# Fitting a nanobody to the helices and loop of a DUF1617 protein

The surface this nanobody covers on its target, a DUF1617 family protein, is mostly helical, with hydrophobic side chains scattered among charged and polar ones and a loop alongside.

Target: MVKMTNKEILEKVNVLGEISLRKLPVKVSYAIGKNISKVERELKHYNKERQKLIEEYCLKEDDGTLKITDGNYDIDPERLEYFNKEINELQEIEVEMNIHKFNIELLNGYEMSPGDLMCIDFMIEE

Starting nanobody: EVQLVESGGGLVQPGGSLRLSCAASGFLVSLYDTSWVRQAPGKGLEWIGRIGFDGGTYYNPSLKSLVTISRDNSKNTLYLQMNSLRAEDTATYYCARLDLVYDIMDYWGQGTTVTVSS

A model of the two together, with the target as the first chain:
């Protein structure tokens, strides 16, 4: 089992998405696909909780719908510090995932930046 | 790099339909929420709706009966189906990725223009 905060998952998700579009060895692609499914499950839960916070703190139109300016939710400026605090608390929650790992040697001959490798280290075994 | 490219705009008669596309690169659409937004000439932005990474859809109540958002993960592409178009639907239509922290649109496409005119 791998423990990560929601924040750590969020920091890795762009790289995971980009890497999944590359042509990689079949065992690596399989592991990435399995891990994307696990990440999607955790992101679904995170997004549901985040949406509750947005619905609580967003200004409302007269009909009760959420107020949006320039495509962004209008968070009540008088409550913004409370909103940010609750978002940060949500991001610090730890989750456990059964991560499908692969041997780093399978990446021999493939170009990976140090940042990419650090982002996917959680799914690499020695 | 993260990039979104809208297409499918054009001239359409009142009562007509159009399907707009938003091709994404540099991220998986299956891991992010994406919104459609439009801007009529001389007006502000109007949110149309969004599709969640899990496929759930949410719509502006005033547009809900006229639009449908969908996604094809295998093509990494989002769609906006619009029906029963009226002159007031003339606008530039954008897709935008929502960040995963504050639900703010962090990357936008260049837009595709829809003109509804007889």
């Amino acid at each position: 089992m791998v423990k990560m905060t929601n924040k750590e998952i969020l920091e890795k998700v762009n790289v995971l998405g980009e890497i999944s579009l590359r042509k990689l060895p079949v065992k690596v692609s399989y592991a990435i696909g399995k891990n994307i499914s696990k990440v999607e499950r955790e992101l679904k839960h995170y997004n549901k909780e985040r949406q509750k916070l947005i619905e609580e703190y967003c200004l409302k139109e007269d009909d009760g719908t959420l107020k949006i300016t320039d495509g962004n939710y209008d968070i009540d400026p008088e409550r913004l510090e409370y909103f940010n605090k609750e978002i940060n608390e949500l991001q610090e929650i730890e989750v456990e995932m059964n991560i499908h790992k692969f041997n780093i040697e399978l990446l021999n001959g493939y170009e990976m930046s140090p940042g990419d490798l650090m982002c996917i280290d959680f799914m690499i075994e020695e | 790099e993260v990039q979104l490219v809208e297409s499918g705009g054009g001239l359409v008669q009142p009562g007509g339909s159009l399907r707009l596309s938003c091709a994404a690169s540099g991220f998986l659409v299956s891991l992010y929420d994406t919104s459609w937004v439009r801007q009529a000439p001389g007006k502000g932005l109007e949110w149309i709706g969004r599709i969640g990474f899990d496929g759930g859809t949410y719509y502006n109540p005033s547009l809900k009966s006229l639009v449908t958002i969908s996604r094809d993960n295998s093509k990494n592409t989002l769609y906006l189906q619009m029906n029963s178009l009226r002159a007031e639907d003339t606008a530039t239509y954008y897709c935008a990725r929502l960040d995963l922290v504050y639900d703010i649109m962090d990357y936008w496409g260049q837009g595709t223009t829809v003109t509804v005119s007889s």

Every structure and outcome here is a computational prediction, with nothing measured at the bench. Residues are numbered sequentially along each chain, without an antibody scheme, and each variant makes its swaps in the running best nanobody.

## CDR2 and CDR3 across the helices and loop

F53W/D103P replaces F53, which rests on target L43, K44 and N47, and D103, which touches target I54 and Y73 and forms a salt bridge with target R50. The variant ranks better and becomes the running best. W53 trades target L43 for K48, while P103 adds target I75 and F83 and a backbone hydrogen bond to Y73. Hydrophobic packing may outweigh the lost salt bridge, though either swap could be responsible.

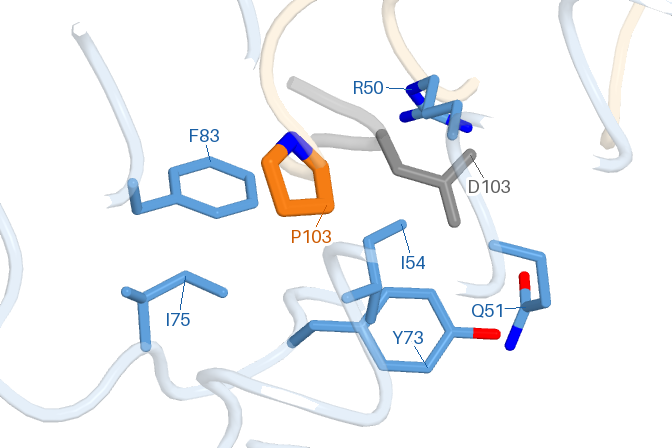
D103P beside target R50, I54, Y73 and F83, with the old side chain gray, the new one orange and target residues blue. Each close-up shows one of several predicted models, with close polar atoms joined by dashes; the description keeps to bonds found in a majority of the models.

L100Y/M105F enlarges two CDR3 residues. L100 touches target L10, and M105 target G71; their backbones hydrogen-bond to the target, the former at Y46 and R50, the latter at N72. The pair ranks far worse. Those contacts survive and Y100 adds target L43 and N47, so the contacts leave the drop unexplained.

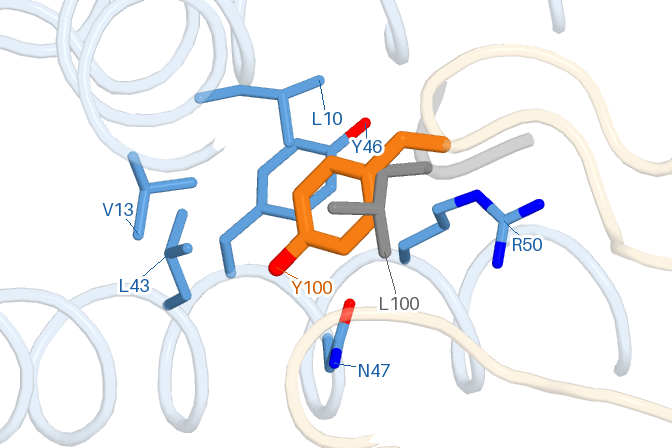
L100Y among target L10, L43, Y46 and N47.

M105P alone changes the methionine lying against target G71 and N72. It is predicted to diminish binding sharply. Proline has no backbone NH to donate, and the bond to target N72 disappears, as does binder P103's bond to target Y73. In this background, CDR3 seems to lose its hold on the loop.

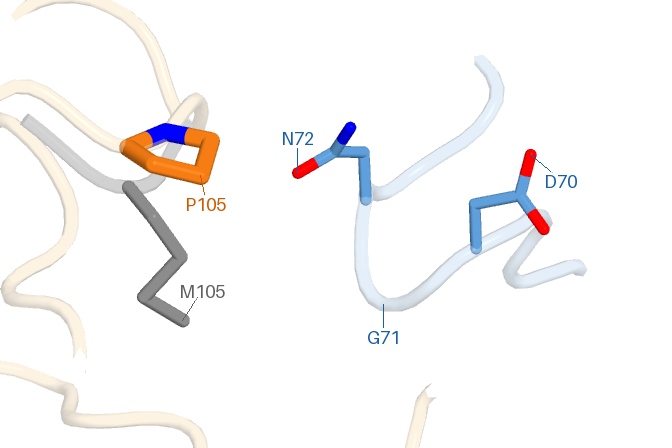
M105P beside target D70, G71 and N72.

D54N neutralizes a CDR2 residue with no lasting target contact. The ranking hardly moves, and the swap is not kept. N54 also stays clear, suggesting that this charge matters little.

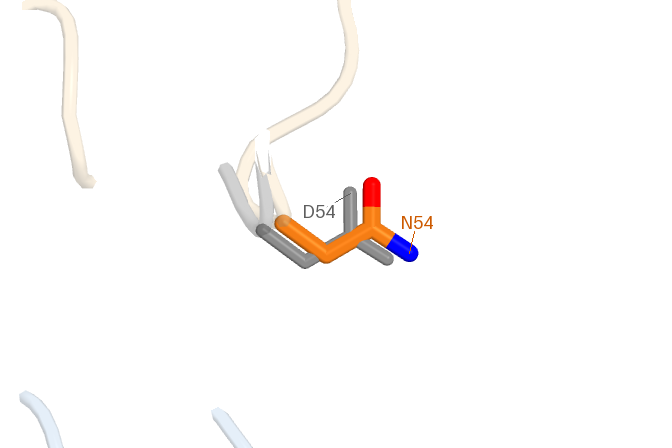
D54N, with no target residue close enough to show.

## CDR1 and CDR3 on either side of the site

Y32Q/M105S alters Y32, which touches target V13 and hydrogen-bonds to N14, along with the methionine on target G71. This variant ranks worse. Q32 only grazes target N14, and S105 bonds to target N72 but leaves G71. Lost packing at either position could be the cost.

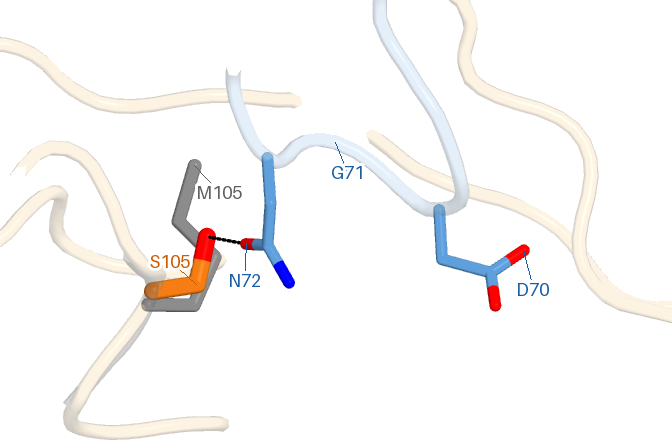
M105S next to target D70, G71 and N72.

L31Y/P103F puts aromatic rings in place of L31, which meets target V13, E40 and L43, and P103, seated among target I54, Y73, I75 and F83. Predicted binding diminishes. Y31 adds a hydrogen bond to target E40, but F103 loses target I75 and F83, and backbone bonds to target R50, N72 and Y73 go too. Phenylalanine may not support the CDR3 shape that proline does.

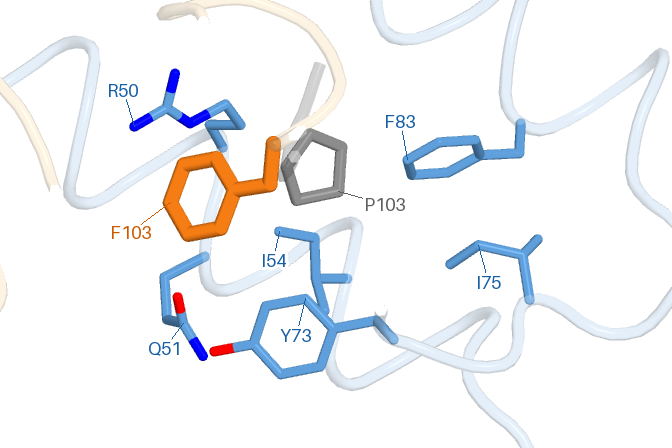
P103F with target R50, I54, Y73, I75 and F83.

V29F enlarges a CDR1 residue that makes no consistent contact with the target. It ranks far better and is carried forward. F29 does not engage the target either, but binder L28 gains target V13 and binder Y58 gains target I68, while binder Y32 loses its bond to target N14. The benefit is probably indirect, perhaps through the shape of CDR1.

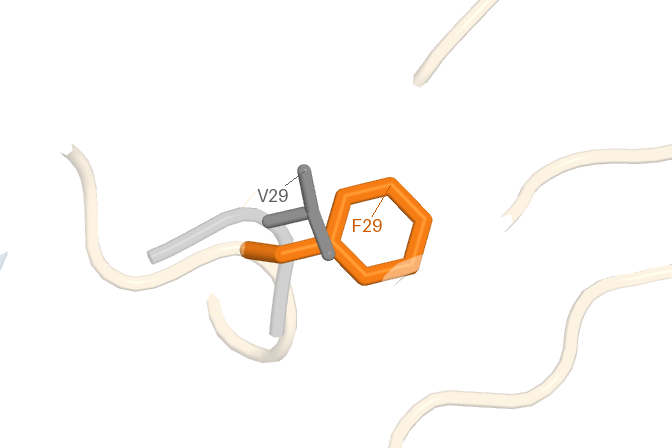
V29F, with no target residue near enough to draw.

L100G/M105N removes the leucine side chain on target L10 and replaces the methionine on target G71. The result ranks worse. G100 keeps its backbone bonds but loses L10, and N105 hydrogen-bonds to target D70, G71 and N72. The added polar contacts apparently fail to repay the lost packing.

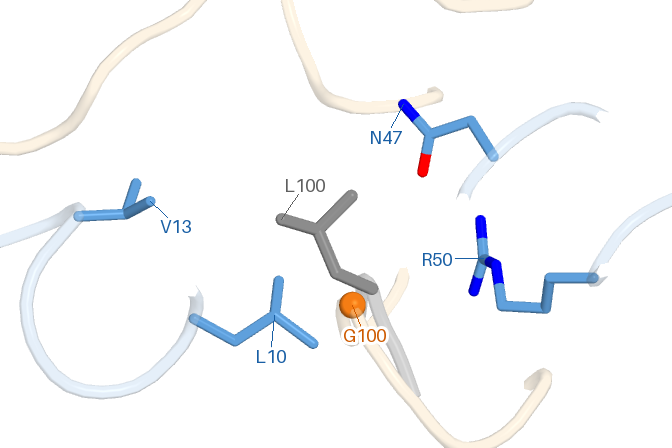
L100G near target L10, V13, N47 and R50.

L31H/D99E changes the leucine against target E40 and L43 and the aspartate whose backbone bonds to target R50. Binding is predicted to diminish greatly. H31 keeps the leucine's contacts, but E99 merely brushes that arginine, and binder S30 loses its bond to target E40. Either swap may unsettle the surrounding loops.

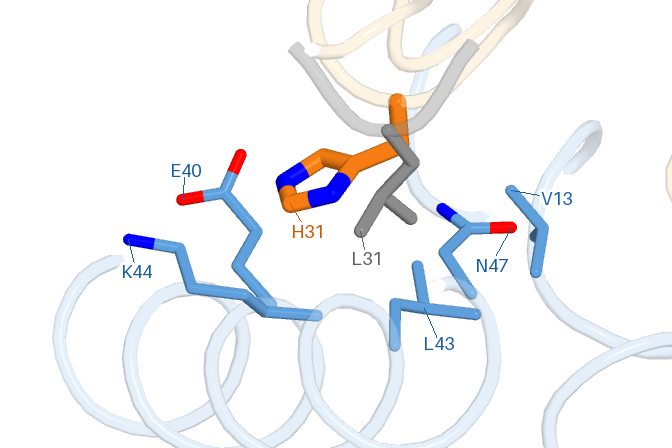
L31H facing target E40, L43, K44 and N47.

## Along the target's loop

Y58Q/M105H replaces Y58, which contacts target T65, L66 and I68, and the methionine on target G71. It ranks worse. Q58 retains only a hydrogen bond to target L66, whereas H105 preserves the methionine's contacts and adds a bond to target N72. Losing the tyrosine's packing is a plausible cause, though it is not isolated.

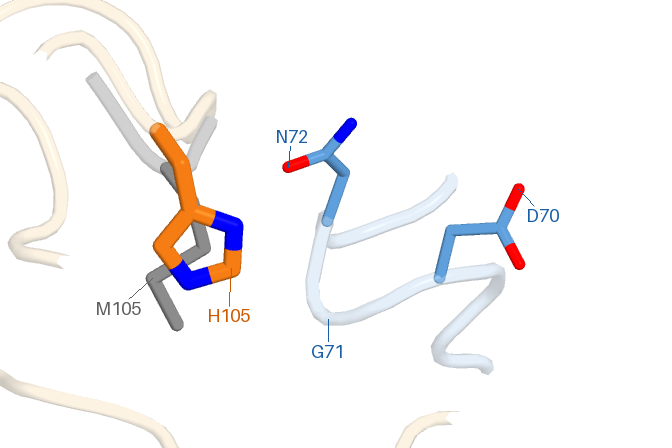
M105H alongside target D70, G71 and N72.

## Across the helical face

L28F/L31Y adds bulk where L28 meets target V13, L16, G17 and I36, and where L31 meets target E40 and L43. This pair ranks far worse. F28 loses target L16 and I36, and Y31 bonds to target E40 while binder S30 stops doing so. Leucines may simply fit these helices more closely than rings do.

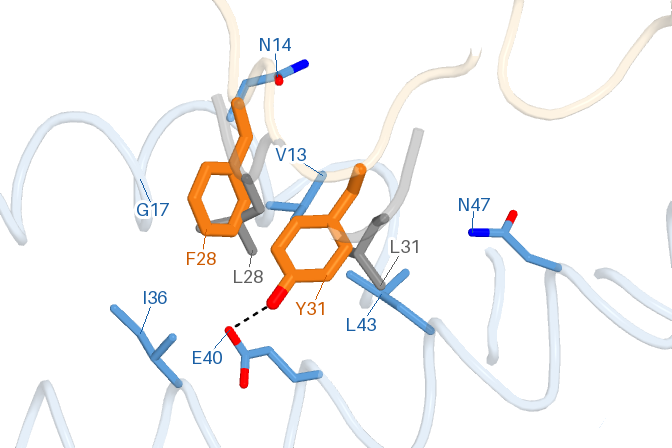
L28F and L31Y against target V13, G17, I36, E40 and L43.

Y32N/L100M exchanges a tyrosine now only skimming target V13 and N14, and the leucine on target L10. Predicted binding is about unchanged, so the running best stands. N32 has no stable contact, while M100 keeps target L10 and adds L43. A flexible hydrophobic chain seems a fair substitute for leucine.

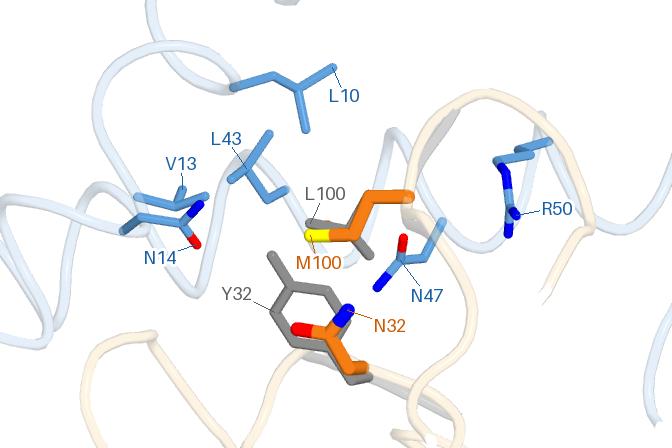
Y32N and L100M near target L10, V13, N14 and L43.

G52L gives a side chain to a CDR2 glycine that sits clear of the target. It ranks about level and is set aside. Binder L52 and W53 both reach target Q51, but W53 leaves target K44 and the binder's R50 loses its bond to target Y73. Gains and losses may cancel.

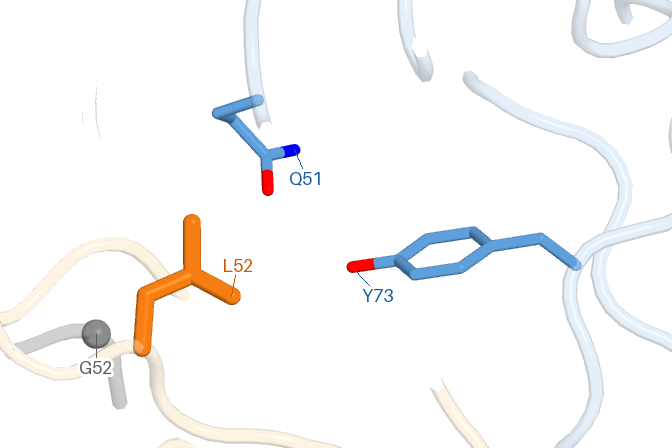
G52L beside target Q51 and Y73.

Y32G/Y102G strips two lightly engaged tyrosines, Y32 near target V13 and N14, and Y102 near target R50, F83, N84 and N88. The variant ranks far worse. It cannot be placed reliably on the target, so there are no new contacts to read. Glycines might leave the binder's loops too flexible.

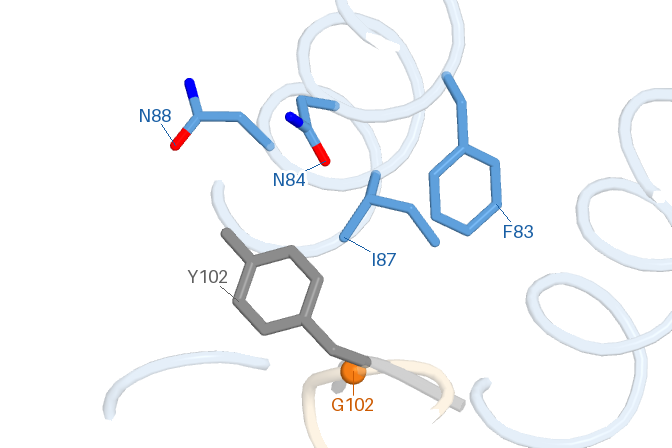
Y102G with target F83, N84, I87 and N88.

## Where helix meets loop

D99L/P103S changes the aspartate bonded through its backbone to target R50 and the proline among target I54, Y73, I75 and F83. It is predicted to diminish binding steeply. L99 holds no contact, and S103 only skirts target R50, N72 and Y73. A small polar serine probably suits this hydrophobic patch poorly, though D99L may share the blame.

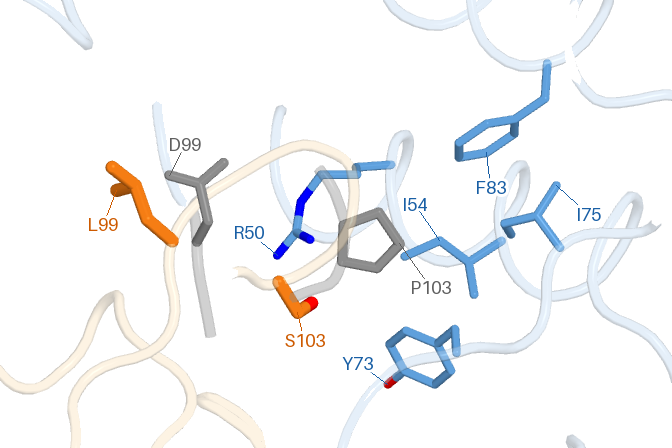
D99L and P103S near target R50, I54, Y73 and F83.

G52L/M105P combines swaps at the glycine that lacks target contact and the methionine on target G71 and N72. Together they are predicted to boost binding, and both are kept. L52 rests on target Q51, P105 just grazes target N72, and target R50 gains a salt bridge with binder D33 while losing its bond to binder D99. G52L alone is neutral, and M105P ranks far worse in a design without F29 or L52, so proline's effect seems to depend on the rest of the binder.

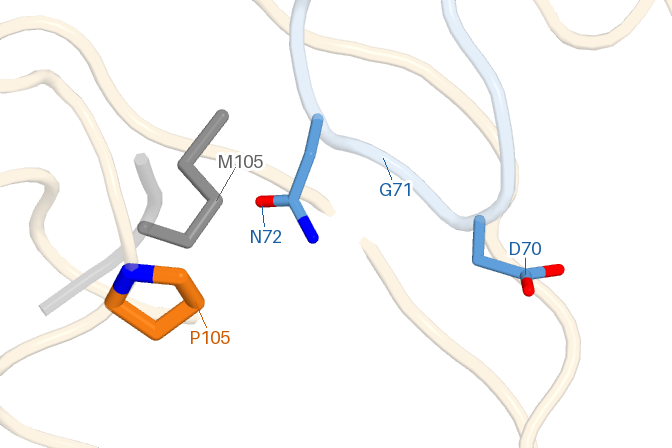
M105P by target D70, G71 and N72.

## What this surface asks of a binder

The overall best carries V29F/G52L/F53W/D103P/M105P, ranks far better than the start and has a confidently predicted interface.

Its sequence: EVQLVESGGGLVQPGGSLRLSCAASGFLFSLYDTSWVRQAPGKGLEWIGRILWDGGTYYNPSLKSLVTISRDNSKNTLYLQMNSLRAEDTATYYCARLDLVYPIPDYWGQGTTVTVSS

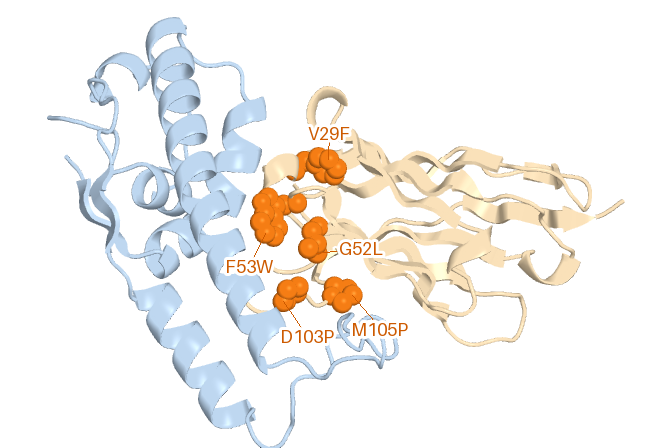
The whole final complex, target pale blue and binder pale orange, with side chains that differ from the start as orange spheres.

On the helices, the predictions favor medium-sized hydrophobic side chains: binder L28 on target V13, G17 and I36, binder L31 on target E40 and L43, and leucine or methionine at 100 on target L10. Binder L52 and W53 cover target Q51, and polar links join binder S30, D33 and R97 to target E40, R50 and N14, respectively.

Toward the loop, they favor proline at binder 103 against target I54 and Y73, with the binder's aromatic W47 and Y58 on target I68. Phenylalanine at binder 29 gives the clearest single gain despite making no steady contact.

Variants with rings at binder 28, 31 or 100, serine or phenylalanine at 103, or glycines at 32, 100 or 102 rank lower, although each is tested only within a pair. The predictions also argue against trading packing for extra hydrogen bonds, and support proline at 105 only in the company of F29 and L52.